# A nanobody against the helical face of a rubrerythrin domain

A glutamate sits among leucines and phenylalanines on the helices of our target, a bacterial rubrerythrin diiron-binding domain-containing protein. The binder is a nanobody, numbered sequentially along its chain. All structures and outcomes here come from prediction, not from experiment.

Target: MSEEGMVALLKDALQLEIEGWLFYRDATGTLPEGAVRDVFVYLTEQEEKHRQYINKELDHVQAGSMLDITGLGALKETTHDEVLVDAVRSAKDLSQHEASAIHTGMLLERNSWEFYHTAAQKATQPDEASLYRQLEEWEKLHLHLLEKAYDLLKERIWAENRFAPF

Starting nanobody: EVQLVESGGGLVQAGGSLRLSCAASGSLEGSFSMRWYRQAPGKQRELVASIINGVLTVYVDSVKGRFTISRDNAENTLYLQMNSLKPEDTAVYYCWDQREDGGIKSYWGQGTQVTVSS

In silico complex, binder last:
Amino acid sequence: MSEEGMVALLKDALQLEIEGWLFYRDATGTLPEGAVRDVFVYLTEQEEKHRQYINKELDHVQAGSMLDITGLGALKETTHDEVLVDAVRSAKDLSQHEASAIHTGMLLERNSWEFYHTAAQKATQPDEASLYRQLEEWEKLHLHLLEKAYDLLKERIWAENRFAPF
Amino acid sequence: EVQLVESGGGLVQAGGSLRLSCAASGSLEGSFSMRWYRQAPGKQRELVASIINGVLTVYVDSVKGRFTISRDNAENTLYLQMNSLKPEDTAVYYCWDQREDGGIKSYWGQGTQVTVSS
Repeated sequence: MSEEGMVALLKDALQLEIEGWLFYRDATGTLPEGAVRDVFVYLTEQEEKHRQYINKELDHVQAGSMLDITGLGALKETTHDEVLVDAVRSAKDLSQHEASAIHTGMLLERNSWEFYHTAAQKATQPDEASLYRQLEEWEKLHLHLLEKAYDLLKERIWAENRFAPF
Repeated sequence: EVQLVESGGGLVQAGGSLRLSCAASGSLEGSFSMRWYRQAPGKQRELVASIINGVLTVYVDSVKGRFTISRDNAENTLYLQMNSLKPEDTAVYYCWDQREDGGIKSYWGQGTQVTVSS
């Protein structure tokens, strides 16, 4: 892939991360305090880290430098989705608004995952391919977190409807 | 492949309104995300608004509360209603569409000029 092709993919990646960041941040402002809002705060922070990293790499490449993936390790998500999932499992007053927000987030993360999967296949340089594979894996983790949360919400909503009245 | 054609740009006084349209050559039902971008003279192209999965809208802070993105699936048209326009909104506005077509593919319109005079 040419330098022009790499710059184009990085620009597309940056816009994807900006869209995700805006969604999670804005959704946080409309969600009630609780476990689902905490998941969205976490995802807002992760999308911002991805955005900043990609912007830094784009600046490097446009200045004629090679990709510098030595900082990828600092972005690695080392925890912590189990704590967030446990908080969702324990939450009492979950709503259709929260379920809808999670479902939309799942669609965003699937789109991001598929974008990075394709970008990794197009990459011709090892460091470029490694960058996109790592971003693909992080978006998979975000999707998995949201899927767990969504499944828990669906189980509760469905169970409540099946047992009404007592 | 999808072709996108923007219209509705023009010259308007500050505080005024414009409605941009983006006609698509194919069904909007196939689109995951559509966006409006803008590019002011001497600046990089920037996101303005997105409509995701046909229903979820997000806006950059500088236009939030003033601009509204929407789409009409029957007319295969994306809209941007721009109210309370400011001189800093002066730019070429571009329509953008992303969909699955043998991989994730993006399509751009040619742009329409919006000029806001003080």

That glutamate is target E19, initially held by binder R35 and S50. Nearby, framework residues D61 and K64 pair with target R25 and D26. Each round mutates the incumbent, the best design so far.

## The CDR2 edge and CDR3

It would seem that N53→A, in CDR2, leaves predicted affinity lower. The asparagine only grazes target L107, yet the alanine variant has no reliable docking. So faint a contact hardly explains the loss, and N53 stays.

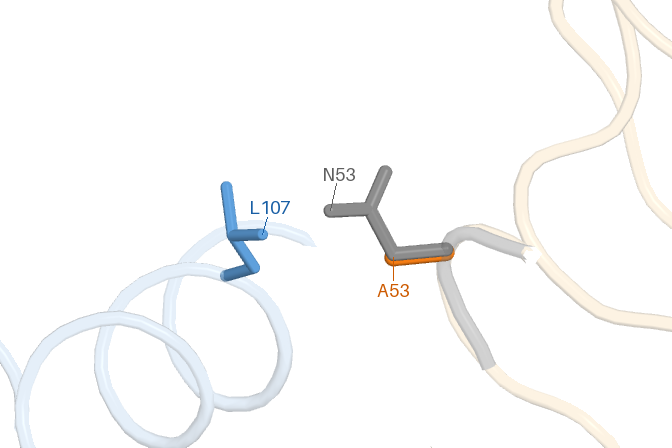
N53→A near target L107, laid onto the earlier design's pose, with the old side chain gray, the new one orange and target residues blue. In every panel, a dashed line is a polar contact in that particular model; the description keeps to bonds found in a majority of the models.

For E100→R in CDR3, predicted binding moves in neither direction. The glutamate has no lasting partner, while arginine forms a salt bridge with target E114. The charges match, but bring no evident gain, so the incumbent stands.

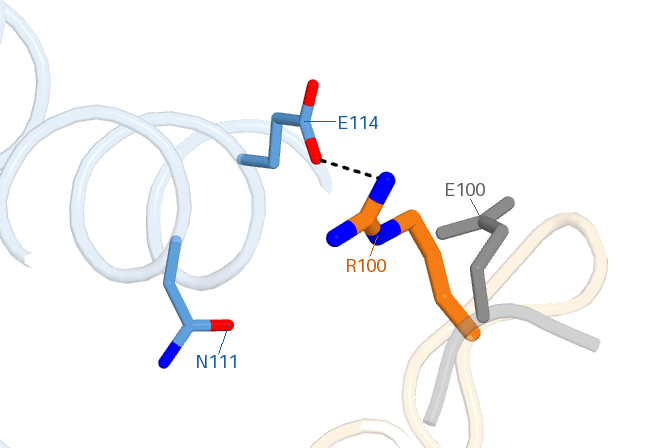
E100→R with target N111 and E114.

Also in CDR3, Q98→K decreases the nanobody's predicted affinity. Glutamine brushes target N111, and with lysine the complex cannot be placed confidently. Perhaps the charge finds no partner in this arrangement; the mutation is dropped.

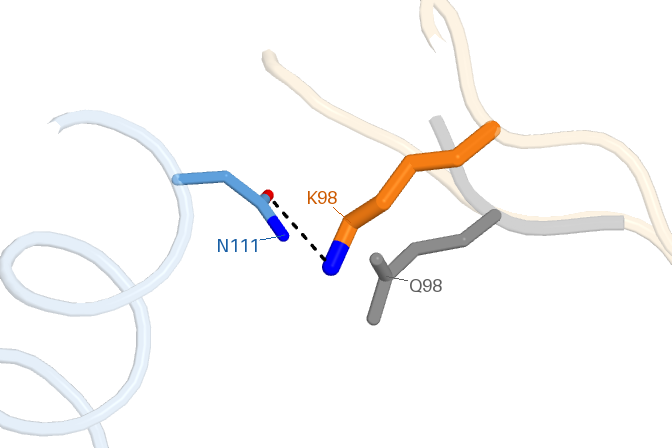
Q98→K with target N111.

## CDR1 and the CDR3 flank

The pair S33→R/I104→L scores as a large predicted improvement over the incumbent. In CDR1, serine scarcely reaches target E19, whereas arginine lies against it, forms a salt bridge and hydrogen-bonds to target N111. In CDR3, the packing of position 104 moves from target E114 and F115 to T118. The arginine is an attractive explanation, but this round cannot separate the mutations. Both are carried forward.

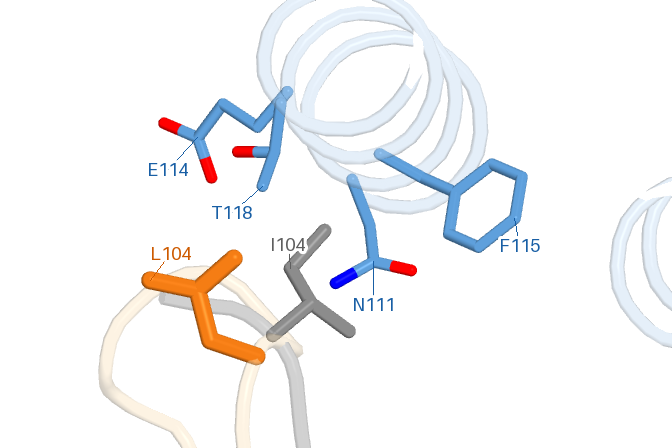
I104→L with target N111, E114, F115 and T118.

Following L104→R, predicted binding is reduced. Both side chains rest on target T118, so the contacts offer little explanation. A charge near target K122 may be less welcome than a hydrocarbon, and leucine remains.

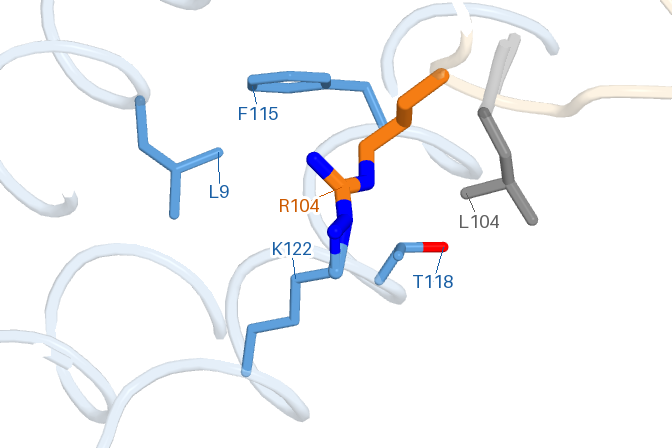
L104→R with target L9, F115, T118 and K122.

The complex with F32→I, in CDR1, is predicted to bind about as tightly as the incumbent. The ring packs against target L107 and N111; isoleucine merely skims N111, and binder I52 loses target L108. That packing seems to count for little in this pose. Without a gain, F32 stays.

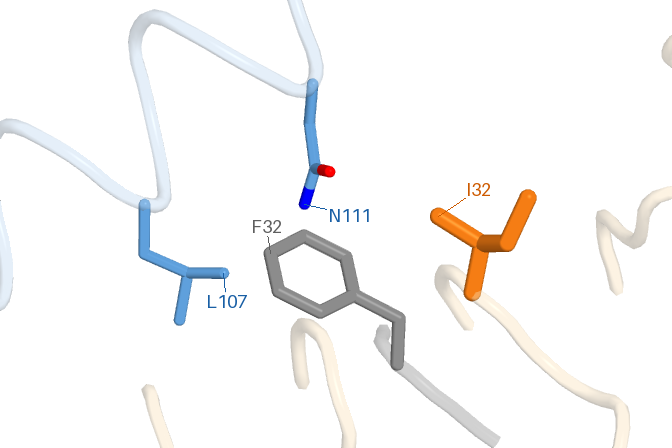
F32→I with target L107 and N111.

## CDR2 over the central glutamate

S50→Y appears to leave predicted affinity far lower. Serine sits against target E19 and hydrogen-bonds to it, while the tyrosine variant finds no convincing pose. There is probably room for a hydroxyl here but not for a ring, so serine is retained.

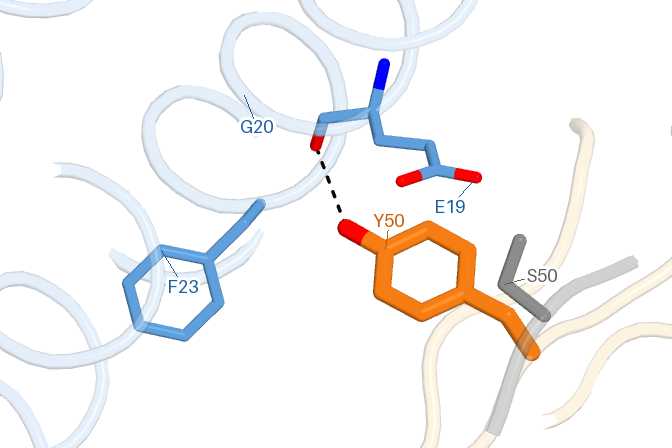
S50→Y with target E19, G20 and F23.

With I52→L, the predicted direction is upward. Isoleucine lies against target E19 and L108; leucine meets N111 instead, and the nanobody shifts. Binder F32 gains target E114 and F115, and R33 gains L16, although V58 loses F23. Moving the side chain's branch point outward may let CDR1 seat better. This becomes the incumbent.

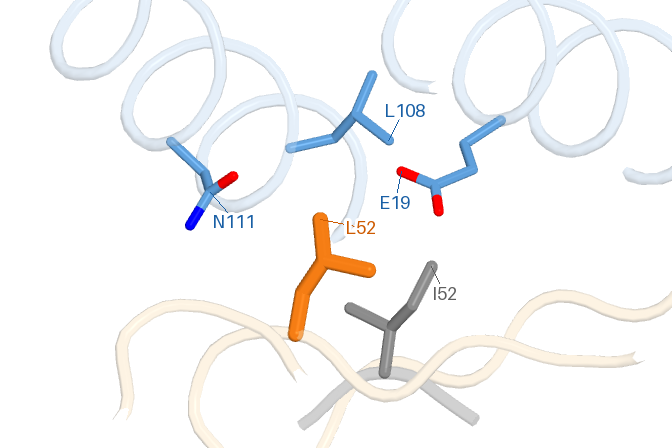
I52→L with target E19, L108 and N111.

## CDR3 and the charged rim

Within CDR3, G103→D does not appreciably alter predicted affinity. Either residue hydrogen-bonds to target K122 through its backbone, and the carboxylate adds no salt bridge. A main-chain contact plausibly cares little about this swap, and glycine stays.

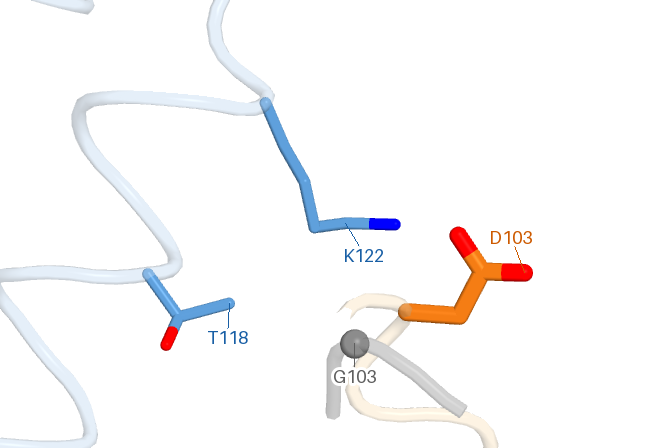
G103→D with target T118 and K122.

E100→R, tried on the present incumbent, registers as a predicted improvement. Binder E100 now sits close to target E114, so arginine replaces a repulsion with a salt bridge. Earlier there was no such repulsion to relieve, which may explain the different outcome. Binder R33 also gains packing on target N111, and R35 and L47 on Q15, while W96 leaves D12. The arginine is kept.

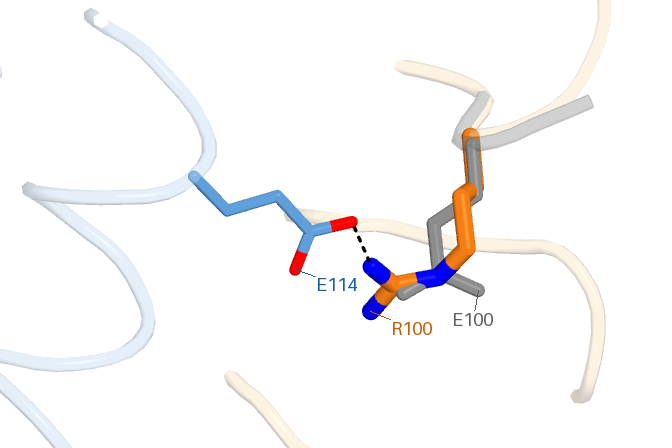
E100→R with target E114.

## The middle of the site

After R33→G, predicted binding is greatly reduced. Glycine gives up the salt bridge to target E19, the hydrogen bond to N111 and the packing on L16 and N111. Binder R35 also loses its pairing with target D12, and L52 its contact with N111; L56 picking up F23 evidently cannot compensate. R33 looks like an anchor between the helices, and it stays.

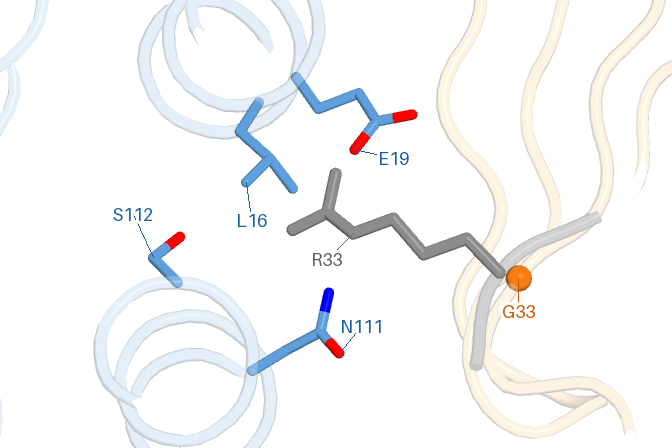
R33→G with target L16, E19, N111 and S112.

The V58→W variant, altered in CDR2, is predicted to bind far less tightly than the incumbent. Valine fits against target E19 and L22, but tryptophan yields no dependable pose. The indole is probably too big for this closely packed spot, so valine remains.

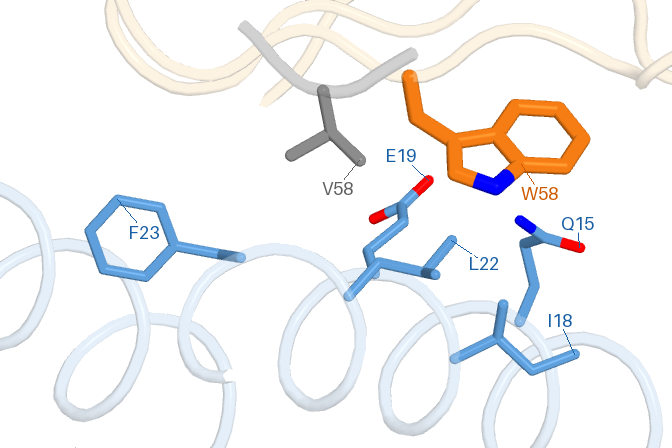
V58→W with target Q15, I18, E19, L22 and F23.

## Position 98 and the target's aspartate

It would seem that Q98→K, in this background, leaves predicted affinity higher. Glutamine now hydrogen-bonds to target D12, and lysine turns that into a salt bridge. Binder R35 gives up D12 and R33 its packing on N111, while L47, V58 and K64 gain packing on target E19, F23 and D26, respectively. When first tried, the lysine replaced a glutamine that was not engaging D12, so it probably helps only once an acid is within reach. It joins the incumbent.

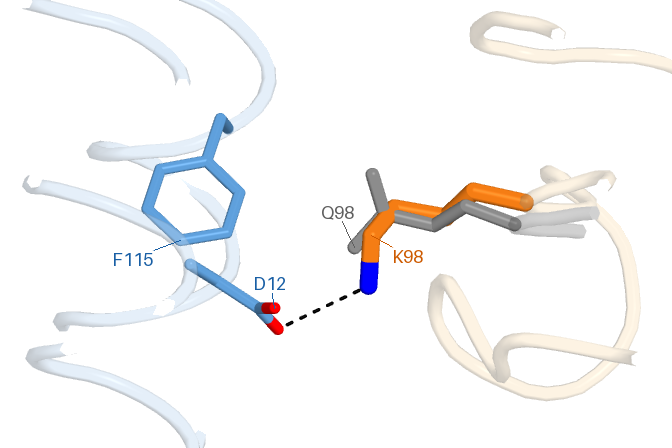
Q98→K with target D12 and F115.

For K98→R, the predicted trend is downward. The salt bridge to target D12 survives, and binder Y37 and L104 pick up target Q15 and K122. However, binder F32 loses its backbone hydrogen bond to N111 and its packing on E114 and F115. The broader guanidinium may unseat CDR1, and lysine is retained.

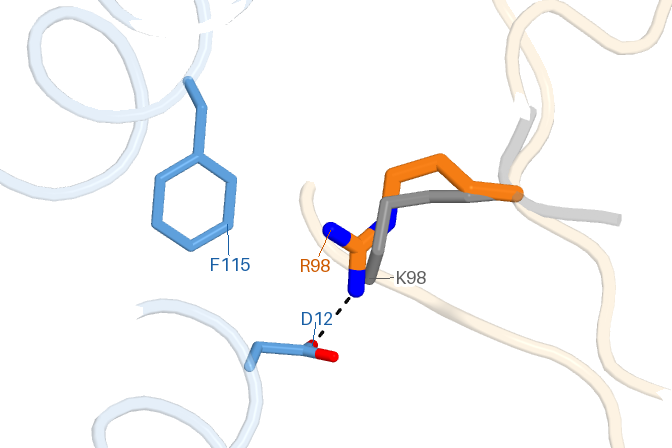
K98→R with target D12 and F115.

## CDR1, CDR2 and the hydrophobic patch

In CDR1, R33→N decreases predicted affinity. Asparagine keeps the hydrogen bond to target N111 but reaches neither E19 nor L16. Binder F32 and L52 lose contacts with N111, and L47 with E19, though K98 adds packing on D12. Preserving the hydrogen bond may be why this costs less than glycine, but length and charge appear necessary too. R33 stays.

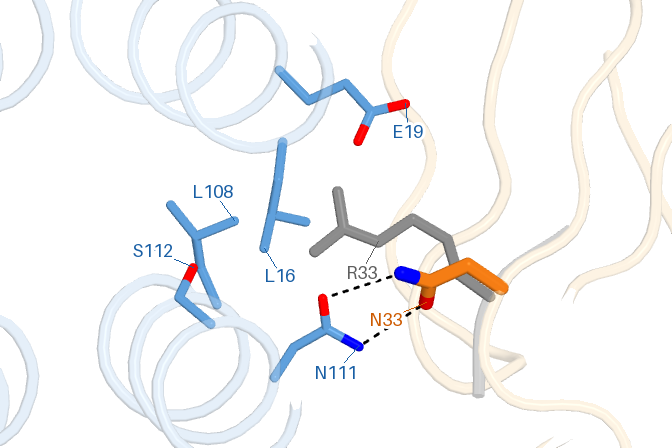
R33→N with target L16, E19, L108, N111 and S112.

F32→V/L56→I scores as a predicted decline from the incumbent. Valine only brushes target N111, forfeiting the backbone hydrogen bond and the ring's packing on N111, E114 and F115. In CDR2, isoleucine keeps target T104 but trades F23 and L108 for L107. The binder's K98 salt bridge to D12 also goes, amid smaller packing changes. Neither mutation can be blamed alone, and both are discarded.

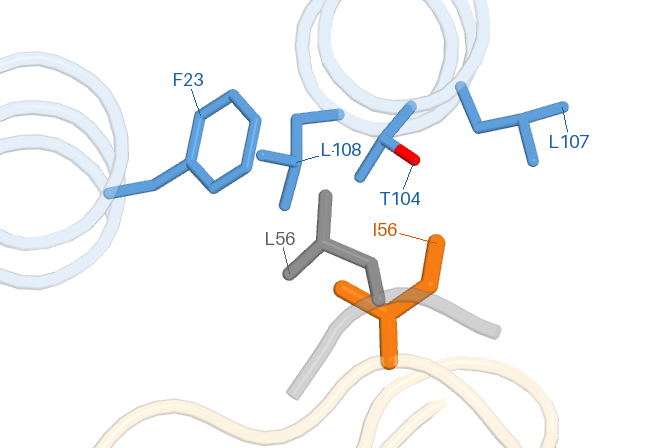
L56→I with target F23, T104, L107 and L108.

## What the target wants

The best design carries S33→R/I52→L/Q98→K/E100→R/I104→L. It has a confidently modelled interface and is predicted to bind far better than the start.

Final nanobody: EVQLVESGGGLVQAGGSLRLSCAASGSLEGSFRMRWYRQAPGKQRELVASILNGVLTVYVDSVKGRFTISRDNAENTLYLQMNSLKPEDTAVYYCWDKRRDGGLKSYWGQGTQVTVSS

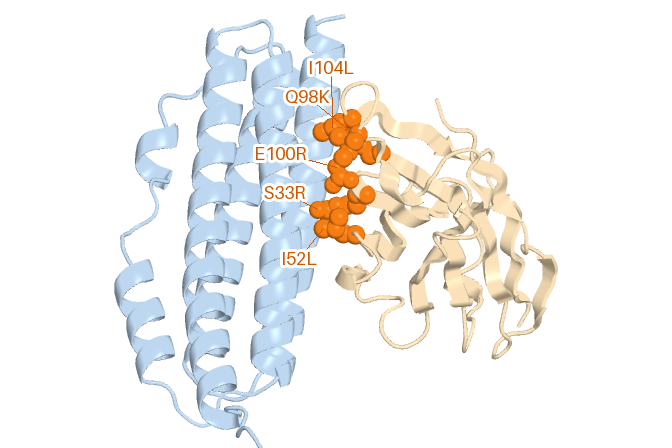
The final complex, target pale blue and binder pale orange, with side chains that differ from the start as orange spheres.

The predictions favor positive side chains placed against the target's acids. Foremost is binder R33, long enough to link target E19 with N111, alongside R35 and a small hydroxyl at position 50, both also on E19. At the rim, they favor lysine over arginine at 98 for target D12, and arginine at 100 for E114, though these pay off only in the later backgrounds.

Around those charges, the models prefer modest hydrophobic residues on the binder: leucine at 52 against target N111, valine at 58 against L22 and F23, and leucine rather than arginine at 104 against T118. Binder F32 and L56 cover the neighboring hydrophobic surface, though their separate worth in the final pose is unresolved. The predictions argue against large rings at 50 and 58, a shorter side chain at 33 and alanine at 53, and against assuming that a mutation behaves the same way once the pose has moved.